The target is a response regulatory domain-containing protein from Hyphomicrobiales.

Target sequence: MPRILVVDDEPLISMMVEDWLTELGCEVVGPVRSVADGIEFATAAALDGAILDIRLGDGDSYPLARALLSRGIPFAFATGQGDGGLEADFENQLILMKPFDFASVQDVVGKLLASQVTP

Starting binder sequence: SERARRLIREMAFIVMAAQQSLKGEPDALEAAYRIAQRLAREFAGNPEAARLLRAAVEVLRRNMESARRGEDGREDVRELIRIYGEIREEMRRQ

Folding the sequences together gives this model.
Amino acid sequence: MPRILVVDDEPLISMMVEDWLTELGCEVVGPVRSVADGIEFATAAALDGAILDIRLGDGDSYPLARALLSRGIPFAFATGQGDGGLEADFENQLILMKPFDFASVQDVVGKLLASQVTP
Amino acid sequence: SERARRLIREMAFIVMAAQQSLKGEPDALEAAYRIAQRLAREFAGNPEAARLLRAAVEVLRRNMESARRGEDGREDVRELIRIYGEIREEMRRQ
């Protein structure tokens, strides 16, 4: 089962995403609600991908994104209109625009897992 | 059942749209409203689901009006979350 880290500080959104990832045959790592709680997962957990809310209660999720990038783990940002643009280092990352639906999560997960294929 | 899973997924989107409205991003509320109306028609033959979906339609209508007036929508969103939970439980039992 693909292992997907979920970081989002809205408990209901985390629950919805967990339900949908489980339906898609994924194992959810976390979910966690903060940079502080997510950093050990991002740096050390066995992961096939991640979905990161950009804005969390303790700051933006870029420290998590950098850890995942350094490990070559694909990820998507979940973002609302009011979250602003992405830093230049992450301009090519997949985006889940809130509010998102099951089809959007399915599409993103498919793309994340396809990006894991190595020659 | 595929219909039940789709109902739960679409209700999740509806709740998320309402939560975004509390953050000043109400753009998806009209889509959520139209989805709720469609679901209420689709599940008209299931009395428990139909009652919950019609309640969701009414709450969304009020939430859209409140958002246009700049009024606090927290009570409407909490009601939608409650309805979502009741729909999830009802579908699990079938």

All structures and binding outcomes here are computed predictions, and none has been checked by experiment.

The first candidate makes two replacements in the binder, Gln20Tyr and Arg88Glu, and by the model it is far less likely to bind than the starting design, which serves as the baseline. In the baseline, Gln20 on the binder's first helix rests against target Lys98 and Pro99, while Arg88 on the fourth helix forms a salt bridge with target Asp19. The candidate has no reliable bound structure, so its contacts cannot be read. Glutamate would face a like charge at Asp19, and tyrosine may be too large for the space beside Pro99, but the two effects cannot be separated.

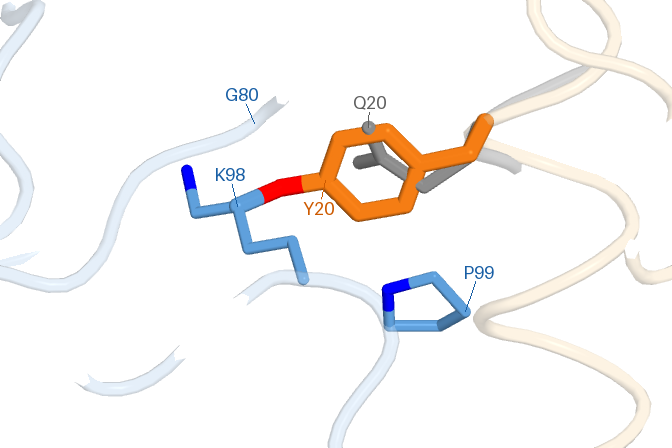
Binder replacement Gln20Tyr near target Gly80, Lys98 and Pro99, with the old side chain in gray, the new one in orange and target residues in blue. Dashes in these pictures mark polar contacts in a single prediction; a bond that most other predictions lack is treated as absent in the text.

Pairing Met16Gln with Glu25Phe is expected to reduce affinity. Binder Met16, on the first helix, packs against target Ile13, Pro99 and Phe100. Glutamine still reaches Ile13 and Pro99, touches the target's own Met16 and hydrogen-bonds to the Phe100 backbone, but it brings a polar amide into largely nonpolar surroundings. Binder Glu25, in a loop, lies against target Gly80 and Gln81 and hydrogen-bonds to the backbone of Gln81 and Gly82. Phenylalanine can only pack there, against Gln81 and Gly82. Binder residues 13, 15 and 17 also lose contacts. Either replacement could be responsible, and neither is kept.

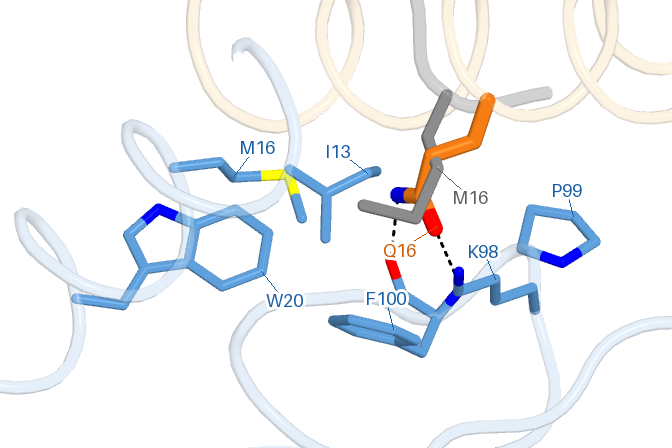
Binder Met16Gln among target Ile13, Met16, Trp20, Lys98, Pro99 and Phe100.

With Met16Ala alone, the binder is much less likely to bind, by the model, and no convincing complex emerges. Alanine is nonpolar like methionine, but its methyl group cannot span the distance to target Ile13, Pro99 and Phe100. The position therefore seems to need reach as well as hydrophobic character.

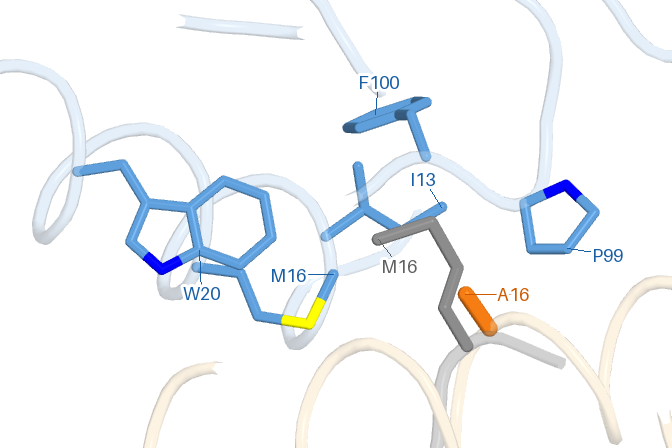
Binder Met16Ala with target Ile13, Met16, Trp20, Pro99 and Phe100.

At the neighboring binder position, Ala17Leu is expected to reduce affinity sharply. Ala17 sits directly against target Pro99, and with leucine the model cannot settle on a bound arrangement. The likely explanation is crowding: where a helix approaches the target closely enough for alanine to touch it, a branched side chain may push the surfaces apart.

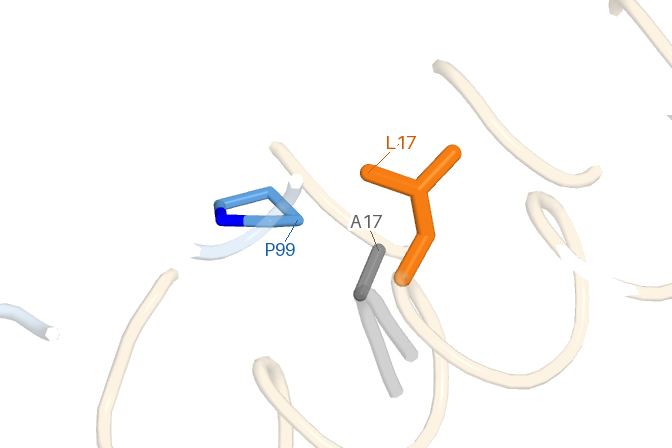
Binder Ala17Leu beside target Pro99.

Arg5Leu, near the beginning of the binder's first helix, leaves predicted affinity about the same. Arginine forms a salt bridge with target Glu23, whereas leucine only grazes that residue. Elsewhere, binder Tyr84 gains a contact with target Met15. The salt bridge appears dispensable, as ion pairs exposed to water often are. With no gain to carry forward, the baseline retains Arg5.

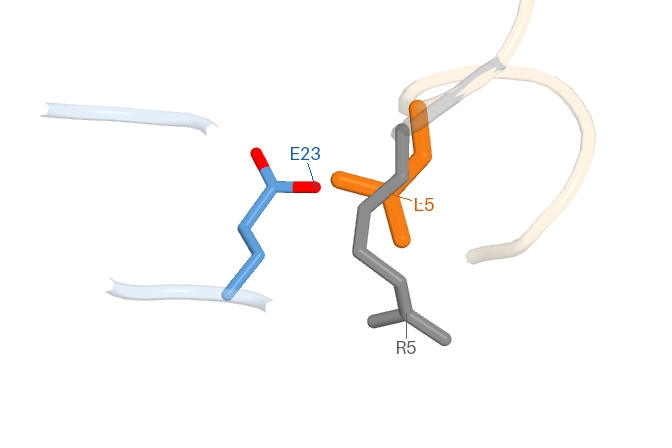
Binder Arg5Leu beside target Glu23.

Two replacements on the binder's fourth helix, Ile81Leu and Arg88Leu, give a candidate that the model finds less likely to bind. Leu81 packs against target Leu12 just as isoleucine does. Leu88, however, gives up the salt bridge with target Asp19 and makes no lasting contact in its place. Binder Tyr84 also loses target Met16, and binder Phe13 loses target Asp101. The missing ion pair is a plausible cause, although an effect of the altered shape at position 81 cannot be excluded.

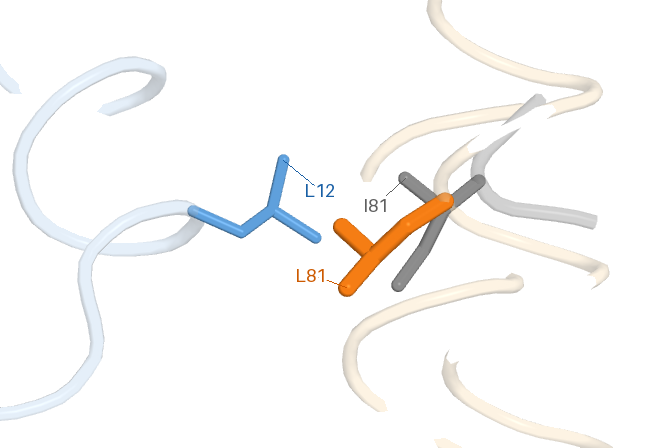
Binder Ile81Leu against target Leu12.

A reduction in affinity is expected for Arg9Tyr. This arginine on the binder's first helix does two jobs: its long side chain lies against target Trp20 and Phe102, and its charged tip pairs with target Glu23. Tyrosine keeps the Trp20 contact and hydrogen-bonds to Glu23, but no longer packs against Phe102. Binder Val15 loses touch with target Met16 as well. The long, rigid phenol may be unable to satisfy both aromatic neighbors and the glutamate at once.

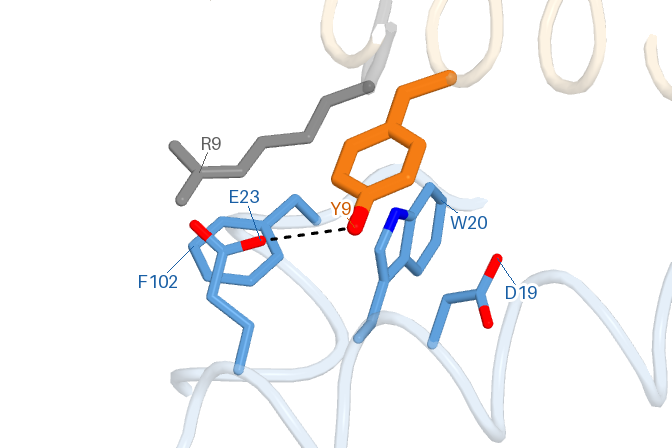
Binder Arg9Tyr with target Asp19, Trp20, Glu23 and Phe102.

The candidate combining Glu25Lys and Tyr84Phe is less likely to bind, by the model. Lys25 touches only target Gln81 and lacks glutamate's backbone hydrogen bonds. Phe84 stays on target Leu12 but loses the contact that tyrosine makes with target Met16. The whole binder shifts, and new contacts appear, including a salt bridge from binder Lys23 to target Asp83, while binder Val15 leaves target Leu12 and Met16. The new contacts apparently do not make up for those lost, though it is unclear which replacement drives the movement.

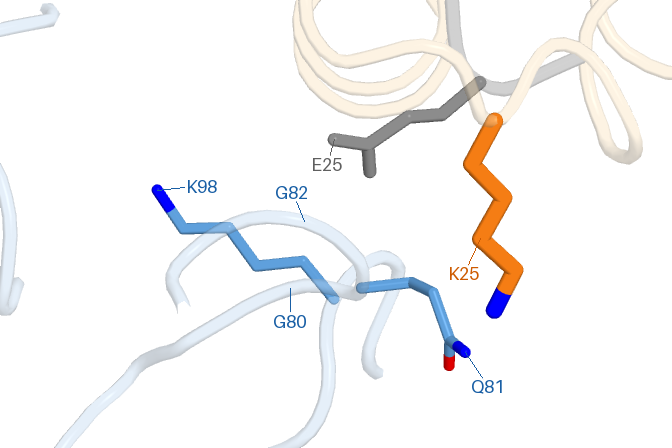
Binder Glu25Lys near target Gly80, Gln81, Gly82 and Lys98.

Arg5Tyr is expected to reduce affinity. Tyrosine gives up the salt bridge and only brushes target Glu23. Leucine does the same at no apparent cost, so the lost bridge is not a sufficient explanation, and the contacts do not reveal why the two differ.

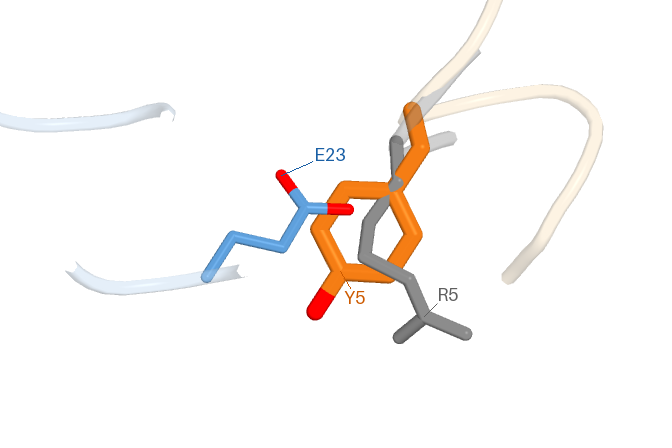
Binder Arg5Tyr beside target Glu23.

Together, Ala12Gly and Glu25Ala leave the binder about as likely to bind as the baseline, by the model. Ala12 on the first helix packs against target Met16 and Trp20, while glycine scarcely reaches Met16. Ala25 retains contact with target Gln81 but makes no backbone hydrogen bonds. Meanwhile binder Met16 and Arg88 gain contacts with target Met16 and Met15, respectively, and binder Val15 loses target Met16. Small adjustments may be compensating, but at least in this combination the hydrogen bonds of Glu25 are not essential. The baseline is unchanged.

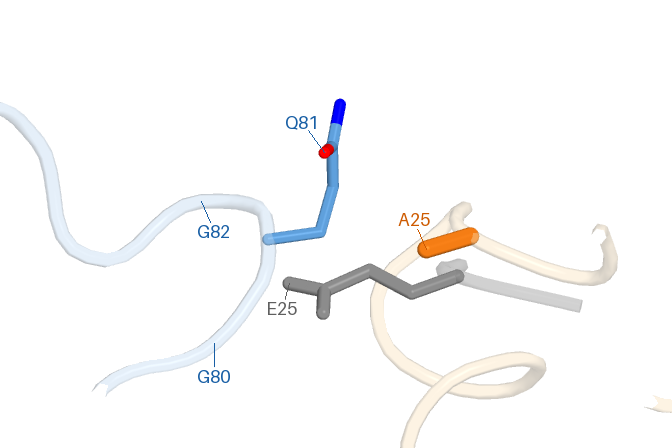
Binder Glu25Ala near target Gly80, Gln81 and Gly82.

The pair Arg9His and Phe13Tyr is expected to enhance affinity. His9 keeps both of arginine's aromatic partners, target Trp20 and Phe102, and exchanges the salt bridge to Glu23 for a hydrogen bond. Tyr13, one turn along the helix, lies against target Pro99, Phe100 and Asp101 just as phenylalanine does. Histidine's compact ring may fit where tyrosine at position 9 loses Phe102, and the hydroxyl of Tyr13 may suit the polar surroundings of Asp101. Neither is tested alone, so the credit belongs to the pair, and both enter the new baseline.

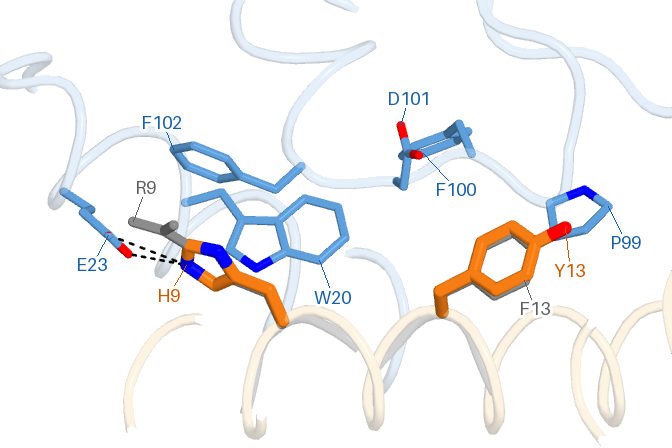
Binder Phe13Tyr and Arg9His with target Trp20, Glu23, Pro99, Phe100, Asp101 and Phe102.

On this baseline, Glu25Phe by itself makes binding far less likely, by the model. The ring packs against target Gln81 and Gly82, but the Gly80 contact and the backbone hydrogen bonds disappear. Added contacts from binder His9, Met16 and Arg88 do not rescue it. Since alanine also lacks those hydrogen bonds and is tolerated alongside Ala12Gly, the trouble may be a bulky nonpolar ring placed against polar backbone.

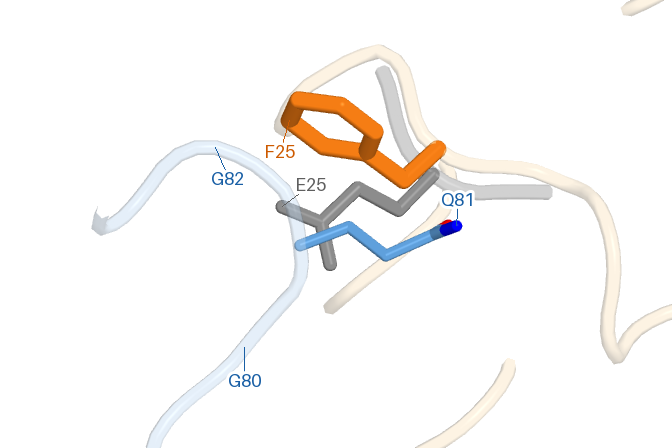
Binder Glu25Phe against target Gly80, Gln81 and Gly82.

A large reduction in affinity is expected when Ala4Gly accompanies Met16Gln. Binder position 4 makes no lasting target contact with either residue, although glycine can destabilize a helix. Gln16 touches target Met16 and Pro99 and hydrogen-bonds to the Phe100 backbone, but loses the packing against Ile13 and Phe100. Binder Tyr13, Val15 and Ala17 each lose a contact too, which suggests a disturbance along the first helix.

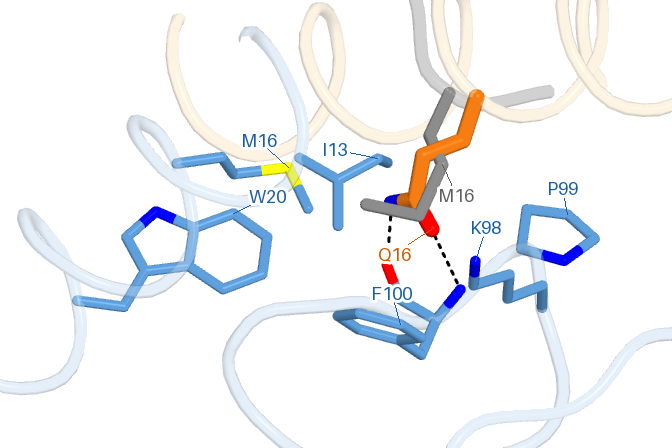
Binder Met16Gln, from the candidate with Ala4Gly, among target Ile13, Met16, Trp20, Lys98, Pro99 and Phe100.

Met16Gln alone is also expected to reduce affinity greatly, so this replacement needs no partner to do harm. Glutamine contacts target Ile13, Met16 and Pro99, and again trades packing on Phe100 for a backbone hydrogen bond. Binder Ala17 comes away from target Pro99, and binder Arg5 loses its salt bridge. Burying an amide means stripping water from it, and the new hydrogen bond probably does not repay that cost.

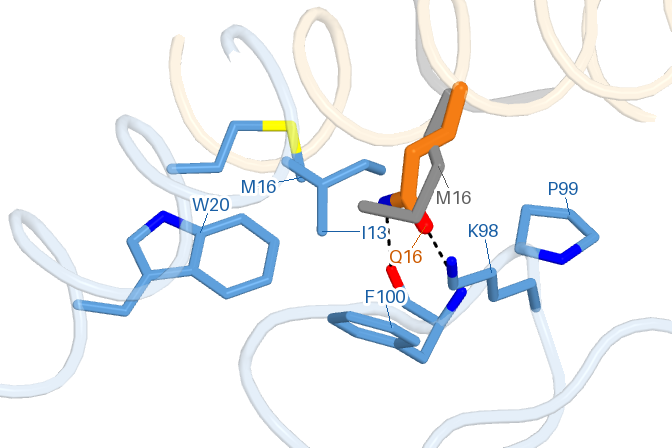
Binder Met16Gln as a single replacement, with target Ile13, Met16, Trp20, Lys98, Pro99 and Phe100.

The candidate with Arg5Leu and Met16Gln is much less likely to bind, by the model. Leu5 again only skims target Glu23, and Gln16 makes the same contacts as it does alone. Binder Tyr13 loses target Phe100, and binder Ala17 loses target Pro99. That last loss recurs in every Gln16 candidate, suggesting that methionine helps seat the helix against the target loop.

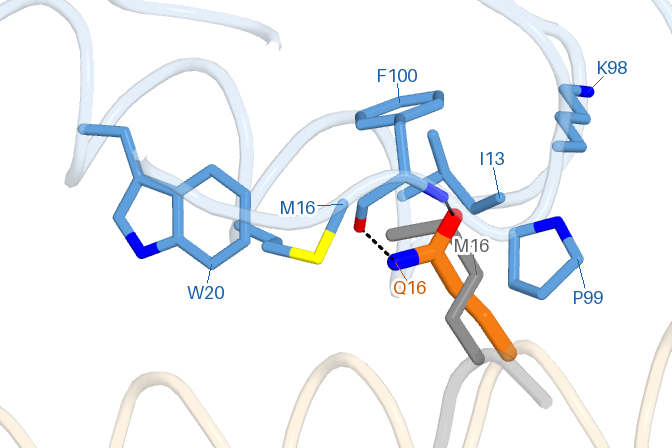
Binder Met16Gln, from the candidate with Arg5Leu, among target Ile13, Met16, Trp20, Lys98, Pro99 and Phe100.

Gln20Glu is expected to reduce affinity. Glutamate has nearly the shape of glutamine and still packs against target Lys98 and Pro99. The lysine might seem a good partner for an acid, but the new charge also lies close to target Glu10. Binder Glu25, in turn, loses its contact with target Gly80 and its hydrogen bond to the Gln81 backbone. Repulsion is the likely cause, so the neutral amide stays.

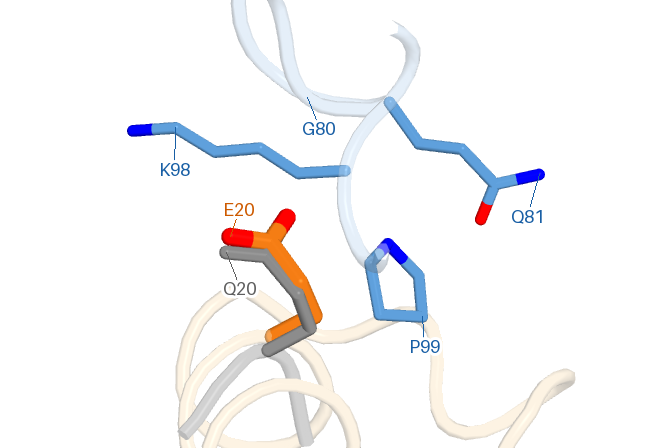
Binder Gln20Glu near target Gly80, Gln81, Lys98 and Pro99.

Little change in affinity is expected from Gln19Val. Gln19, on the binder's first helix, makes only glancing contact with target Leu12, and valine packs against target Glu10 instead. This short side chain seems to cover too little new surface to matter, and it is not carried forward.

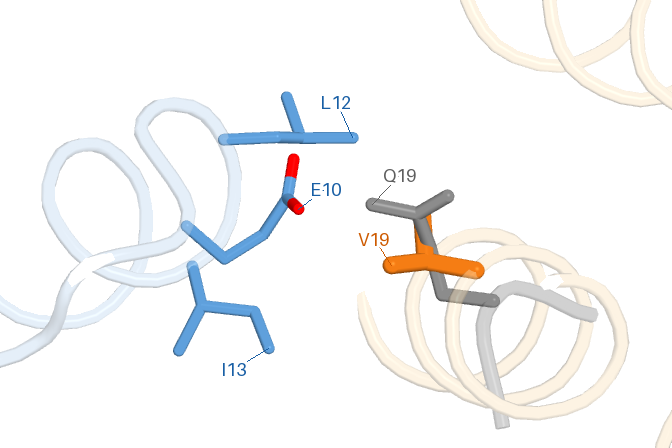
Binder Gln19Val near target Glu10, Leu12 and Ile13.

With Gln19Met, the binder is more likely to bind, by the model. Methionine packs against target Glu10 and also reaches Ile13, which valine does not. Binder His9 gains packing against target Glu23, while binder Val15 loses target Leu12 and binder Met16 gives up Ile13. The long, flexible side chain appears to take over the covering of Ile13 and to fill space that glutamine leaves unused. This replacement joins the baseline.

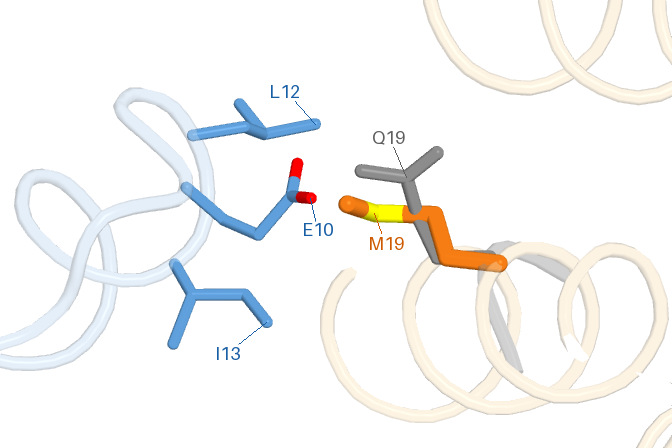
Binder Gln19Met with target Glu10, Leu12 and Ile13.

The best design overall carries Arg9His, Phe13Tyr and Gln19Met. It is expected to have much greater affinity than the starting design, and its interface is modelled with confidence.

Final binder sequence: SERARRLIHEMAYIVMAAMQSLKGEPDALEAAYRIAQRLAREFAGNPEAARLLRAAVEVLRRNMESARRGEDGREDVRELIRIYGEIREEMRRQ

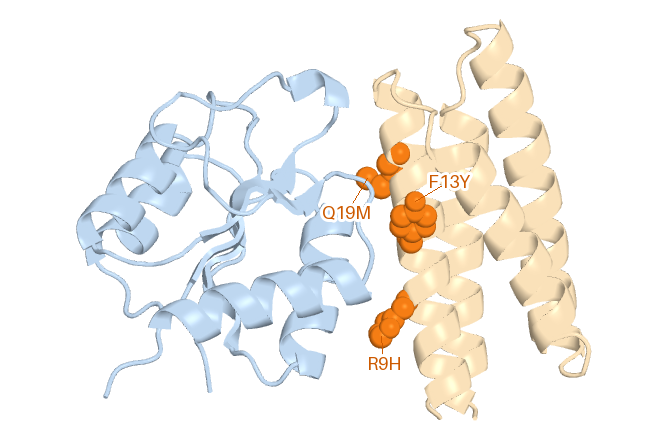
The final complex, with the target in pale blue, the binder in pale orange and the side chains that differ from the start as orange spheres.

The predictions favor a binder whose first helix fits closely against the target's nonpolar helical surface and the loop around Pro99. Binder position 16 calls for a long hydrophobic side chain such as methionine, since both alanine and glutamine fare very poorly. Position 17 is best kept small against target Pro99, while position 19 benefits from methionine's reach to target Ile13. Histidine at 9 and tyrosine at 13 are favored as a pair, covering target Trp20, Glu23 and Pro99 through Phe102. Position 20 prefers neutral glutamine to an acid near target Glu10.

On the binder's fourth helix, the predictions support retaining Ile81 and Tyr84 against target Leu12 and Arg88 opposite target Asp19, although these positions are altered only in combinations. Binder Arg5 can yield to leucine, and Glu25 to alanine alongside Ala12Gly, with little predicted cost. The replacements to avoid are tyrosine at 5 or 9, phenylalanine at 25, and above all those that shorten or add polarity to residue 16 or enlarge residue 17.